Side-chain swaps in an antibody Fv modelled against a nitrite reductase subunit

A tryptophan on a strand near the N terminus is the most distinctive residue of this site on the small subunit of nitrite reductase (NAD(P)H) from Micrococcales. Every structure described here was predicted, and every binding outcome was computed from those structures rather than measured.

Target sequence: MSATWIPVCTMADLEVERGRAALIEGEQLALFLLSDGSVRAVSNLDPYSGAHVLSRGIVGSRTLVDGTEAPTISSPLHKQAWDLRTGVVLETQGKDDRSIPVFPVGVDGDRILIRWKETS

Starting Fv: VH: EVQLVQSGAEVKKPGESLKISCKGSGYISSVDTFGWVRQMPGKGLEWMGLIYFQYLETEYSPSFQGQVTISADKSITTAYLQWSSLKASDTAMYYCARDGNVLDEFDLSWGQGTLVTVSS VL: DIVMTQTPLSSPVTLGQPASISCRSSQSLLNVLGKTKLSWLQQRPGQPPRLLIYEASNRASGVPDRFSGSGAGTDFTLKISRVEAEDVGVYYCMQNRDFPITFGGGTKVEIK

Backbone model:
């Protein structure tokens, strides 16, 4: 049915609205525990700077055109911002669109899992 | 132990909408995924897509992207498959499948199927 | 997409004799955790599919030990050591290493 779940950390390893970097199979991810209790996982790579810094960014929110609220992560370097649910860039600071990879998250007891998809 | 009960057979005309359901009983965890599989009369199995129950994210087969909508209601442990406008070629048996993939085990349960007949 | 090719399409078997079903994938089914994401399903006439084997060789709960799976990489085999009347049906291999999930074309096992 599904691709691979990979354990990355526990809920106790996360702090609300603070990013945490994790290394999975040579890839750096950024994990975020949000104020509503949800956990989101994105690439830690800032595609504008080429630096693995998104876990150090600022968690925020943005009201979309349809009236819904998106949780966001802003780069600490250049203030681009992304929707934490989809990885779609929401603020480019005048540059081209560069979205970030996202990874589905599961919670099993206290353990945080990500859905790791193999791509060719 | 997990049982999946699908909604009953449907006879529809082309152009009509339809939403079929798959209710899980027993323990449903945040890492569970519910998938939909089509079997056309006399044919093999085709994966349509799935939904992750944690945050209700979906994945679609490219062949079904834009053709159907997969959704769920966590409060009643039910997944849905929906068409906005049925075609005669949608005549098939539709199975739901629940994947309770934990790290060291794989558990794949199947519903009894929902026969959808679309004819003028 | 990973293409799954099953042979034979039909396997008529004398009751009590072995049956062997082959499945080949267009790419390796080994994932980053070292797991082979190949499953075998049984679909008896008029019934939904049922999981028999997962990760190439592990029997699912309640599956008799006359069913065994083997293989690695791209070549896989399901064996039924002694076919019984209730084993009649169509058998599918399935990969869930990559999306989209894909199935083999099926092998019909029947008693001759």
């Amino acid at each position: 049915m599904s691709a691979t779940w990979i354990p990355v950390c526990t809920m106790a390893d996360l702090e609300v609205e603070r990013g945490r970097a994790a290394l999975i199979e040579g890839e750096q991810l950024a994990l975020f525990l949000l104020s509503d209790g949800s956990v989101r996982a994105v690439s830690n790579l800032d595609p504008y700077s080429g630096a693995h810094v998104l876990s150090r960014g600022i968690v925020g929110s943005r009201t979309l055109v349809d009236g819904t609220e998106a949780p966001t992560i802003s780069s600490p370097l250049h203030k681009q911002a992304w929707d934490l649910r989809t990885g779609v860039v929401l603020e480019t600071q005048g540059k081209d669109d560069r979205s970030i990879p996202v990874f589905p998250v599961g919670v099993d007891g206290d353990r945080i899992l990500i859905r790791w998809k193999e791509t060719s | 132990e997990v049982q999946l009960v699908q909604s009953g057979a449907e006879v529809k005309k082309p152009g009509e909408s339809l939403k079929i359901s798959c209710k899980g009983s027993g323990y449903i965890s945040s890492v569970d995924t519910f998938g939909w599989v089509r079997q056309m009369p006399g044919k093999g199995l085709e994966w349509m897509g799935l939904i992750y129950f944690q945050y209700l994210e979906t994945e679609y087969s490219p062949s079904f992207q834009g053709q159907v909508t997969i959704s769920a209601d966590k409060s009643i442990t039910t997944a849905y498959l929906q068409w906005s406008s049925l075609k005669a070629s949608d005549t098939a048996m539709y199975y739901c499948a629940r994947d309770g993939n934990v790290l060291d085990e794989f558990d794949l349960s199947w519903g009894q199927g929902t026969l959808v007949t679309v004819s003028s | 997409d990973i293409v799954m090719t099953q042979t034979p399409l039909s396997s008529p078997v004398t009751l009590g004799q072995p049956a062997s079903i082959s499945c080949r994938s267009s790419q390796s089914l080994l994932n980053v955790l070292g797991k082979t994401k190949l499953s075998w399903l049984q679909q008896r006439p008029g019934q939904p599919p049922r999981l028999l084997i997962y990760e190439a060789s592990n029997r699912a709960s309640g599956v008799p030990d006359r069913f065994s799976g083997s293989g690695a990489g791209t070549d896989f085999t399901l064996k039924i050591s002694r076919v019984e009347a209730e084993d009649v049906g169509v058998y599918y291999c399935m990969q869930n290493r990559d999306f989209p999930i894909t199935f083999g074309g099926g092998t019909k096992v029947e008693i001759k």

Binder residues carry H: for the heavy chain or L: for the light, and target residues have no prefix. Numbering is sequential along each chain and follows no antibody scheme. Each variant was made from, and compared with, the best design up to that point, called the baseline.

1. With H:V31L, in CDR-H1, predicted binding rose sharply. The starting Fv could not be placed reliably on the target, whereas the leucine settled against the strand residues G106, V107 and D108. Its extra carbon probably gave it the reach to fit this surface. The swap was carried forward.

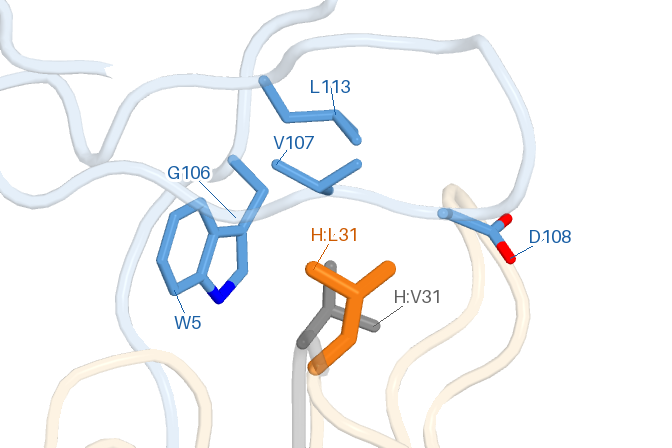
H:V31L with W5, G106, V107, D108 and L113, showing the old side chain in gray, the new one in orange and target residues in blue. Each close-up shows one of several predicted models, with close polar atoms joined by dashes; the text follows the consensus of the predictions, so the two can differ.

2. When H:Y52V was introduced in CDR-H2, the prediction was far looser binding. The tyrosine had lain against W5, P104 and R115, and with valine no dependable complex emerged. A broad aromatic ring suits tryptophan, proline and arginine neighbors, and a small branched side chain presumably could not span them.

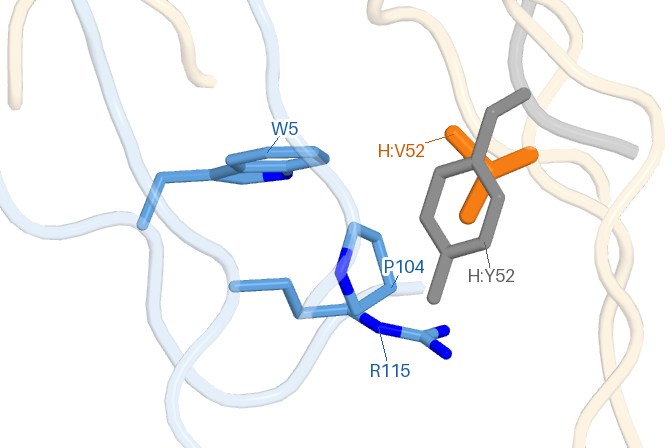
H:Y52V beside target residues W5, P104 and R115.

3. H:Q54V, also in CDR-H2, was predicted to disfavor complex formation strongly. The glutamine had rested on G106 and V107 and hydrogen-bonded to the V107 backbone, while the valine variant had no clear docking position. Valine is shorter and lacks an amide, so lost reach and lost polarity may both have mattered.

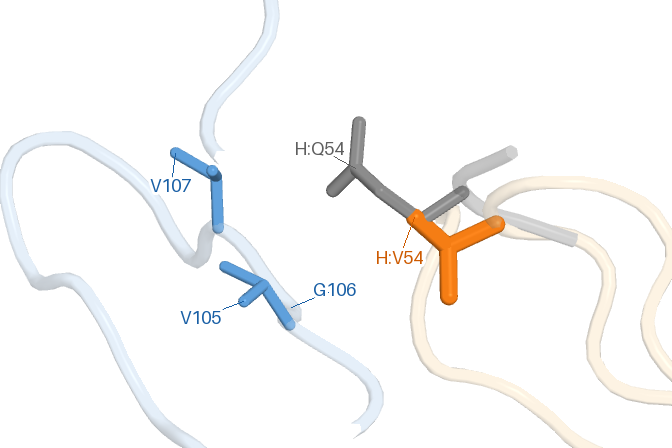
H:Q54V with V105, G106 and V107 of the target.

4. With L:L33M, in CDR-L1, modelled binding held steady. Methionine contacted T4 and I6 just as leucine had, suggesting that either medium-sized nonpolar side chain could serve here. The baseline kept leucine.

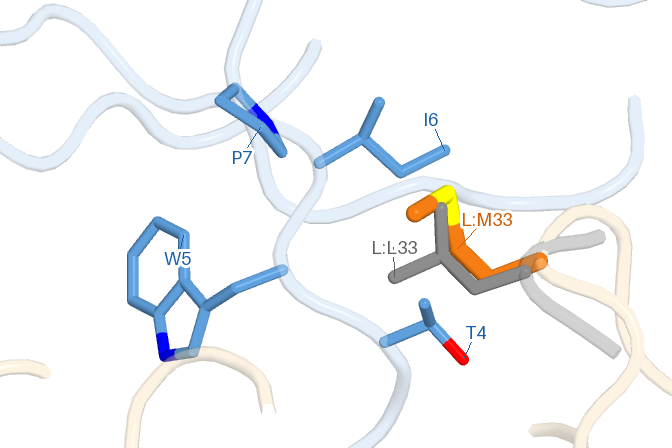
L:L33M alongside target residues T4, W5, I6 and P7.

5. Introducing H:Y55D in CDR-H2 gave about the same predicted binding. The tyrosine had contacted S38, R40 and V105 and hydrogen-bonded to the V39 backbone; aspartate instead formed a salt bridge with R115. H:Q54 left G106 and gained contact with W5 and a hydrogen bond to R115, H:Y52 exchanged P104 for A3, and H:L31 lost D108. The new interactions apparently offset the losses, and the baseline was unchanged.

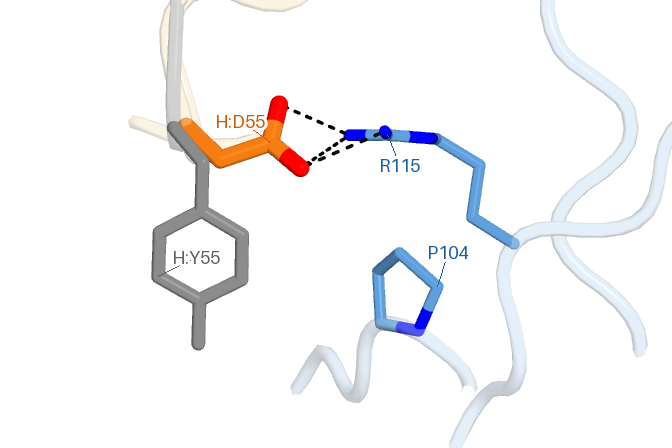
H:Y55D with P104 and R115, the old binder overlaid on the new pose.

6. L:I101F, in CDR-L3, left computed complex formation essentially unaffected. Isoleucine had touched M1, whereas phenylalanine met A3 and the Fv shifted. L:R97 and L:F99 gained backbone-to-backbone hydrogen bonds with A3 and M1, respectively, and L:V32 reached T4. In return, H:W47 lost M1, and the hydrogen bonds from H:Q54 to V107 and from H:D99 to S2 disappeared. The exchange seemed even, and isoleucine stayed.

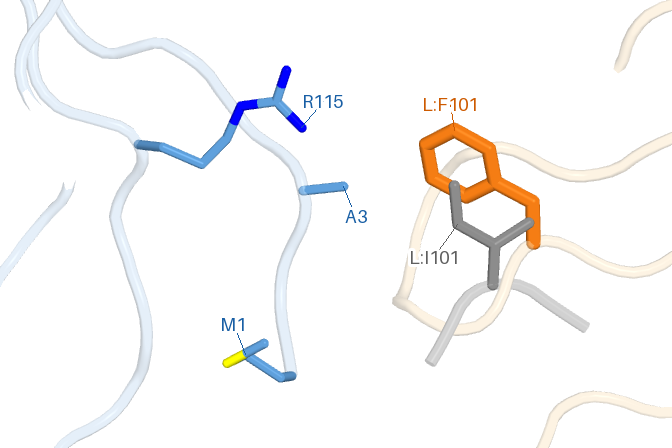
L:I101F near target residues M1, A3 and R115.

7. With L:F99D, in CDR-L3, binding rose in the model. Phenylalanine had leaned on R115, while aspartate only grazed K117, and H:D99 lost its hydrogen bond to S2. These contacts did not explain the gain, although a negative charge may suit the basic neighborhood of R115 and K117. The swap joined H:V31L in the baseline.

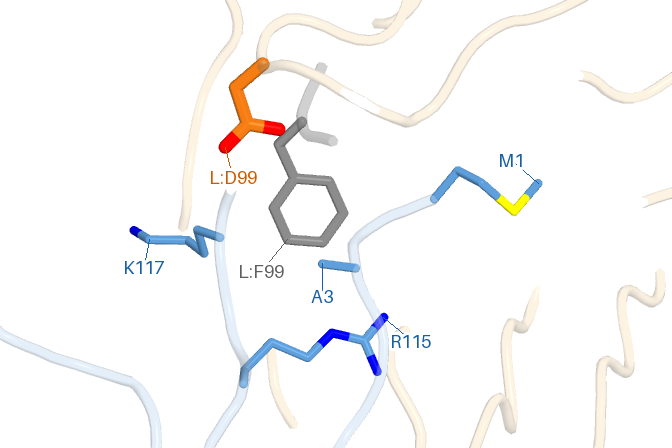
L:F99D with M1, A3, R115 and K117 of the target.

8. When H:Y55F was introduced, far looser binding was predicted. Tyrosine had engaged S38, R40, V105 and the V39 backbone, but with phenylalanine the Fv found no reliable placement. Because only the hydroxyl was removed, its hydrogen bond to V39 was probably important. Aspartate had also lacked that bond, but had supplied a salt bridge instead.

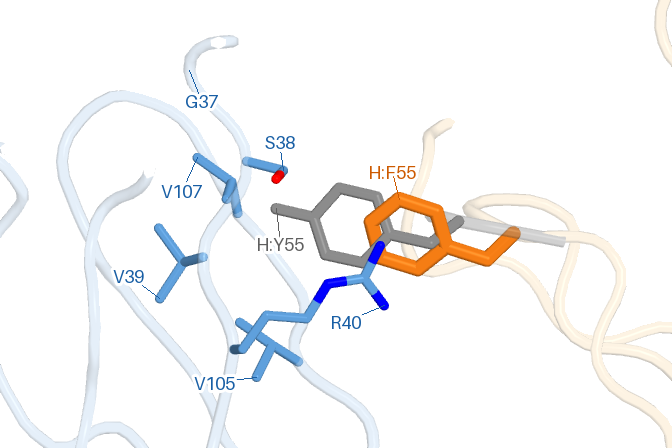
H:Y55F among target residues S38, V39, R40 and V105.

9. H:Y55M was computed to disfavor complex formation heavily. The tyrosine's packing and its bond to V39 gave way to an uncertain arrangement of the complex. Methionine, like phenylalanine, offers nonpolar bulk without a strong polar partner, which suggested that bulk alone was insufficient here. Tyrosine was retained.

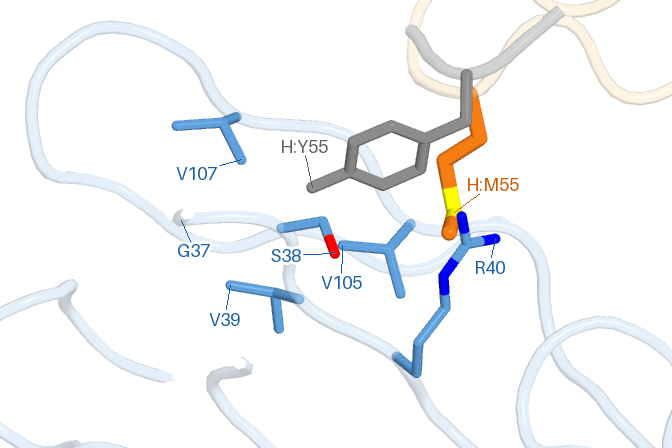
H:Y55M with S38, V39, R40 and V105, the variant overlaid on the earlier design's pose.

10. With H:L50Y, in CDR-H2, predicted binding dropped. Leucine had only brushed M1 and S2, whereas tyrosine sat against M1. L:N96 gained contact with S2, but H:L31 lost L113. The larger ring may have favored the target's N terminus at the expense of packing on the strands, and the swap was not kept.

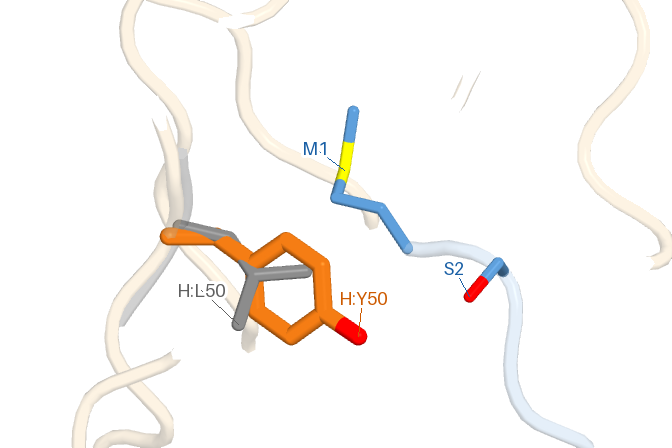
H:L50Y next to target residues M1 and S2.

11. Introducing H:T33Q in CDR-H1 loosened modelled binding. Threonine had made marginal contact with S2 and R115, and glutamine extended this to M1 and W5 without engaging any of them firmly. The contacts offered no clear cause for the decline. Threonine remained in the baseline.

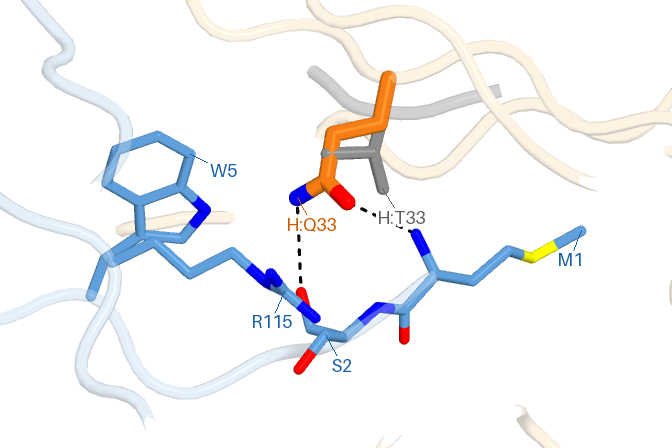
H:T33Q with M1, S2, W5 and R115 of the target.

12. L:M94W, in CDR-L3, was predicted to favor complex formation. Methionine had scarcely reached M1, and tryptophan made no consistent target contact. The changes appeared in CDR-H3, where the H:N101 backbone gained hydrogen bonds to T4 and the W5 backbone, H:V102 met P7, and H:D99 lost M1. The bulky ring may therefore have acted indirectly, by positioning that neighboring loop. The swap was added to the baseline.

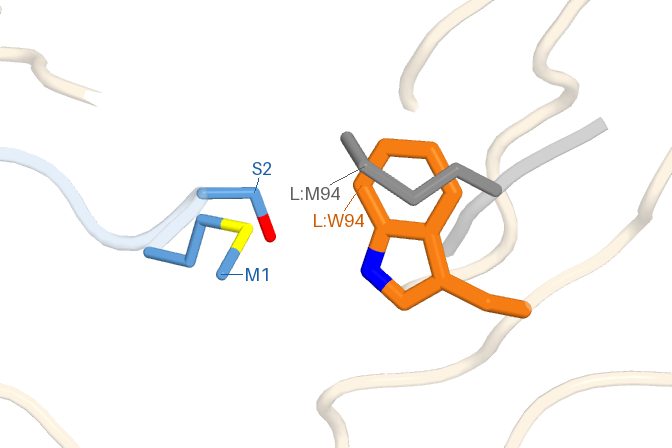
L:M94W shown with target residues M1 and S2.

13. With H:Q54T, computed binding fell steeply. Threonine still touched G106 and V107, but lacked glutamine's contact with V105 and its bond to the V107 backbone. The backbone bonds from H:L31 to W5 and from H:N101 to T4 were lost, as was the salt bridge from H:D99 to R115. New contacts of H:L50 with M1, H:Y52 with R115 and H:Y55 with V39 did not compensate. As with valine, a short, β-branched side chain seemed unable to replace glutamine.

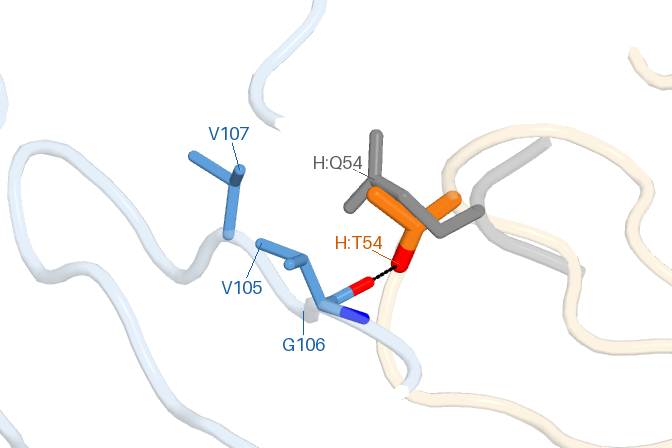
H:Q54T beside target residues V105, G106 and V107.

14. When the reversion H:L31V was introduced, predicted binding became far looser. Leucine had covered W5, G106, D108 and L113, with its backbone hydrogen-bonded to W5; valine reached only G106 and V107. H:N101 lost its bonds to T4 and W5, and H:D99 its salt bridge, although H:D99 now touched S2 and L:L33 touched T4. Leucine thus appeared to support the wider interface even with the light-chain swaps present, and it stayed.

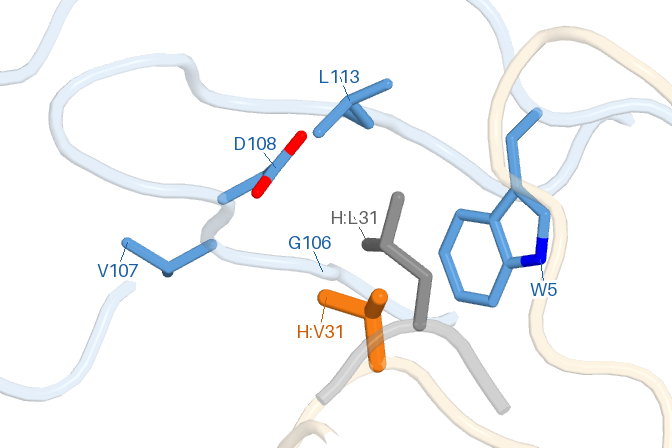
H:L31V with W5, G106, V107, D108 and L113 of the target.

15. H:D99M, in CDR-H3, strongly disfavored complex formation in the model. Aspartate had formed a salt bridge with R115, whereas uncharged methionine found no lasting partner. H:Y52 gained a hydrogen bond to R115, but H:L31 lost its packing and bond with W5, and H:N101 its bond to T4. The charge pair probably helped hold these loops in place, and the baseline kept aspartate.

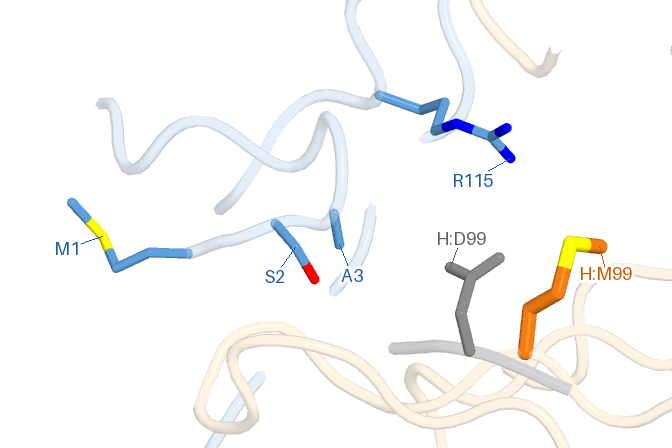
H:D99M shown with target residues M1, S2, A3 and R115.

16. With H:Y55D, now made on the baseline carrying L:M94W/L:F99D, predicted binding dropped. Aspartate again paired with R115, giving up tyrosine's contacts with S38, V105 and the V39 backbone. The Fv shifted: H:Y52 left W5 and P104 for A3, and H:S30 lost its bond to the V107 backbone, while H:Y27 bonded to D108 and H:Q54 met W5. A previously neutral trade thus carried a cost, perhaps because this time it drew H:Y52 away from W5.

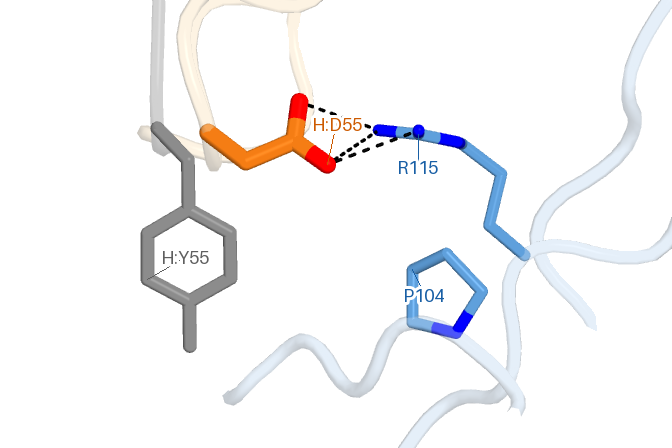
H:Y55D near P104 and R115, with the old binder superposed on the new pose.

The best design overall was variant 12, H:V31L/L:M94W/L:F99D. Its predicted binding was far better than that of the starting Fv, and its interface was modelled with moderate confidence.

Final Fv: VH: EVQLVQSGAEVKKPGESLKISCKGSGYISSLDTFGWVRQMPGKGLEWMGLIYFQYLETEYSPSFQGQVTISADKSITTAYLQWSSLKASDTAMYYCARDGNVLDEFDLSWGQGTLVTVSS VL: DIVMTQTPLSSPVTLGQPASISCRSSQSLLNVLGKTKLSWLQQRPGQPPRLLIYEASNRASGVPDRFSGSGAGTDFTLKISRVEAEDVGVYYCWQNRDDPITFGGGTKVEIK

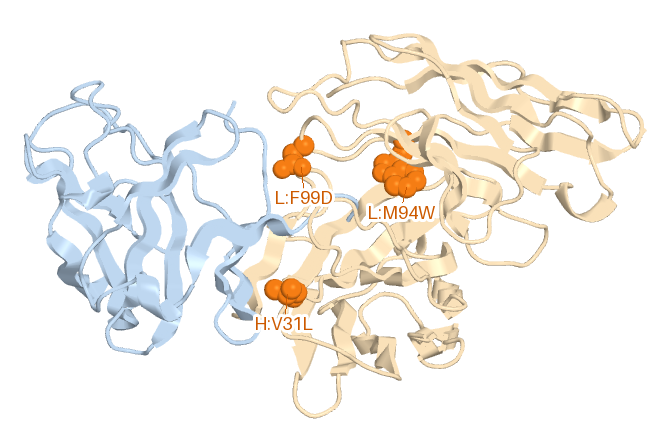
The whole final complex, with the target in pale blue, the binder in pale orange and the side chains of H:V31L/L:M94W/L:F99D as orange spheres.

The predictions favored an interface carried by the heavy chain around W5, R115 and the strand from V105 to D108. They called for leucine's nonpolar reach at H:31, an aromatic ring at H:52, a long amide at H:54, tyrosine with its hydroxyl at H:55, and a carboxylate at H:99 facing R115. In the final model, H:E57 and H:E59 also paired with R40 and K117, and the backbones of H:N101 and H:L103 bonded to T4 and W5, although no swap tested those positions. In the light chain, aspartate at L:99 and tryptophan at L:94 were preferred despite little direct contact, while L:33 and L:101 each tolerated another nonpolar residue. The predictions disfavored short β-branched residues at H:31, H:52 and H:54, purely nonpolar replacements at H:55 and H:99, and the larger side chains tried at H:33 and H:50.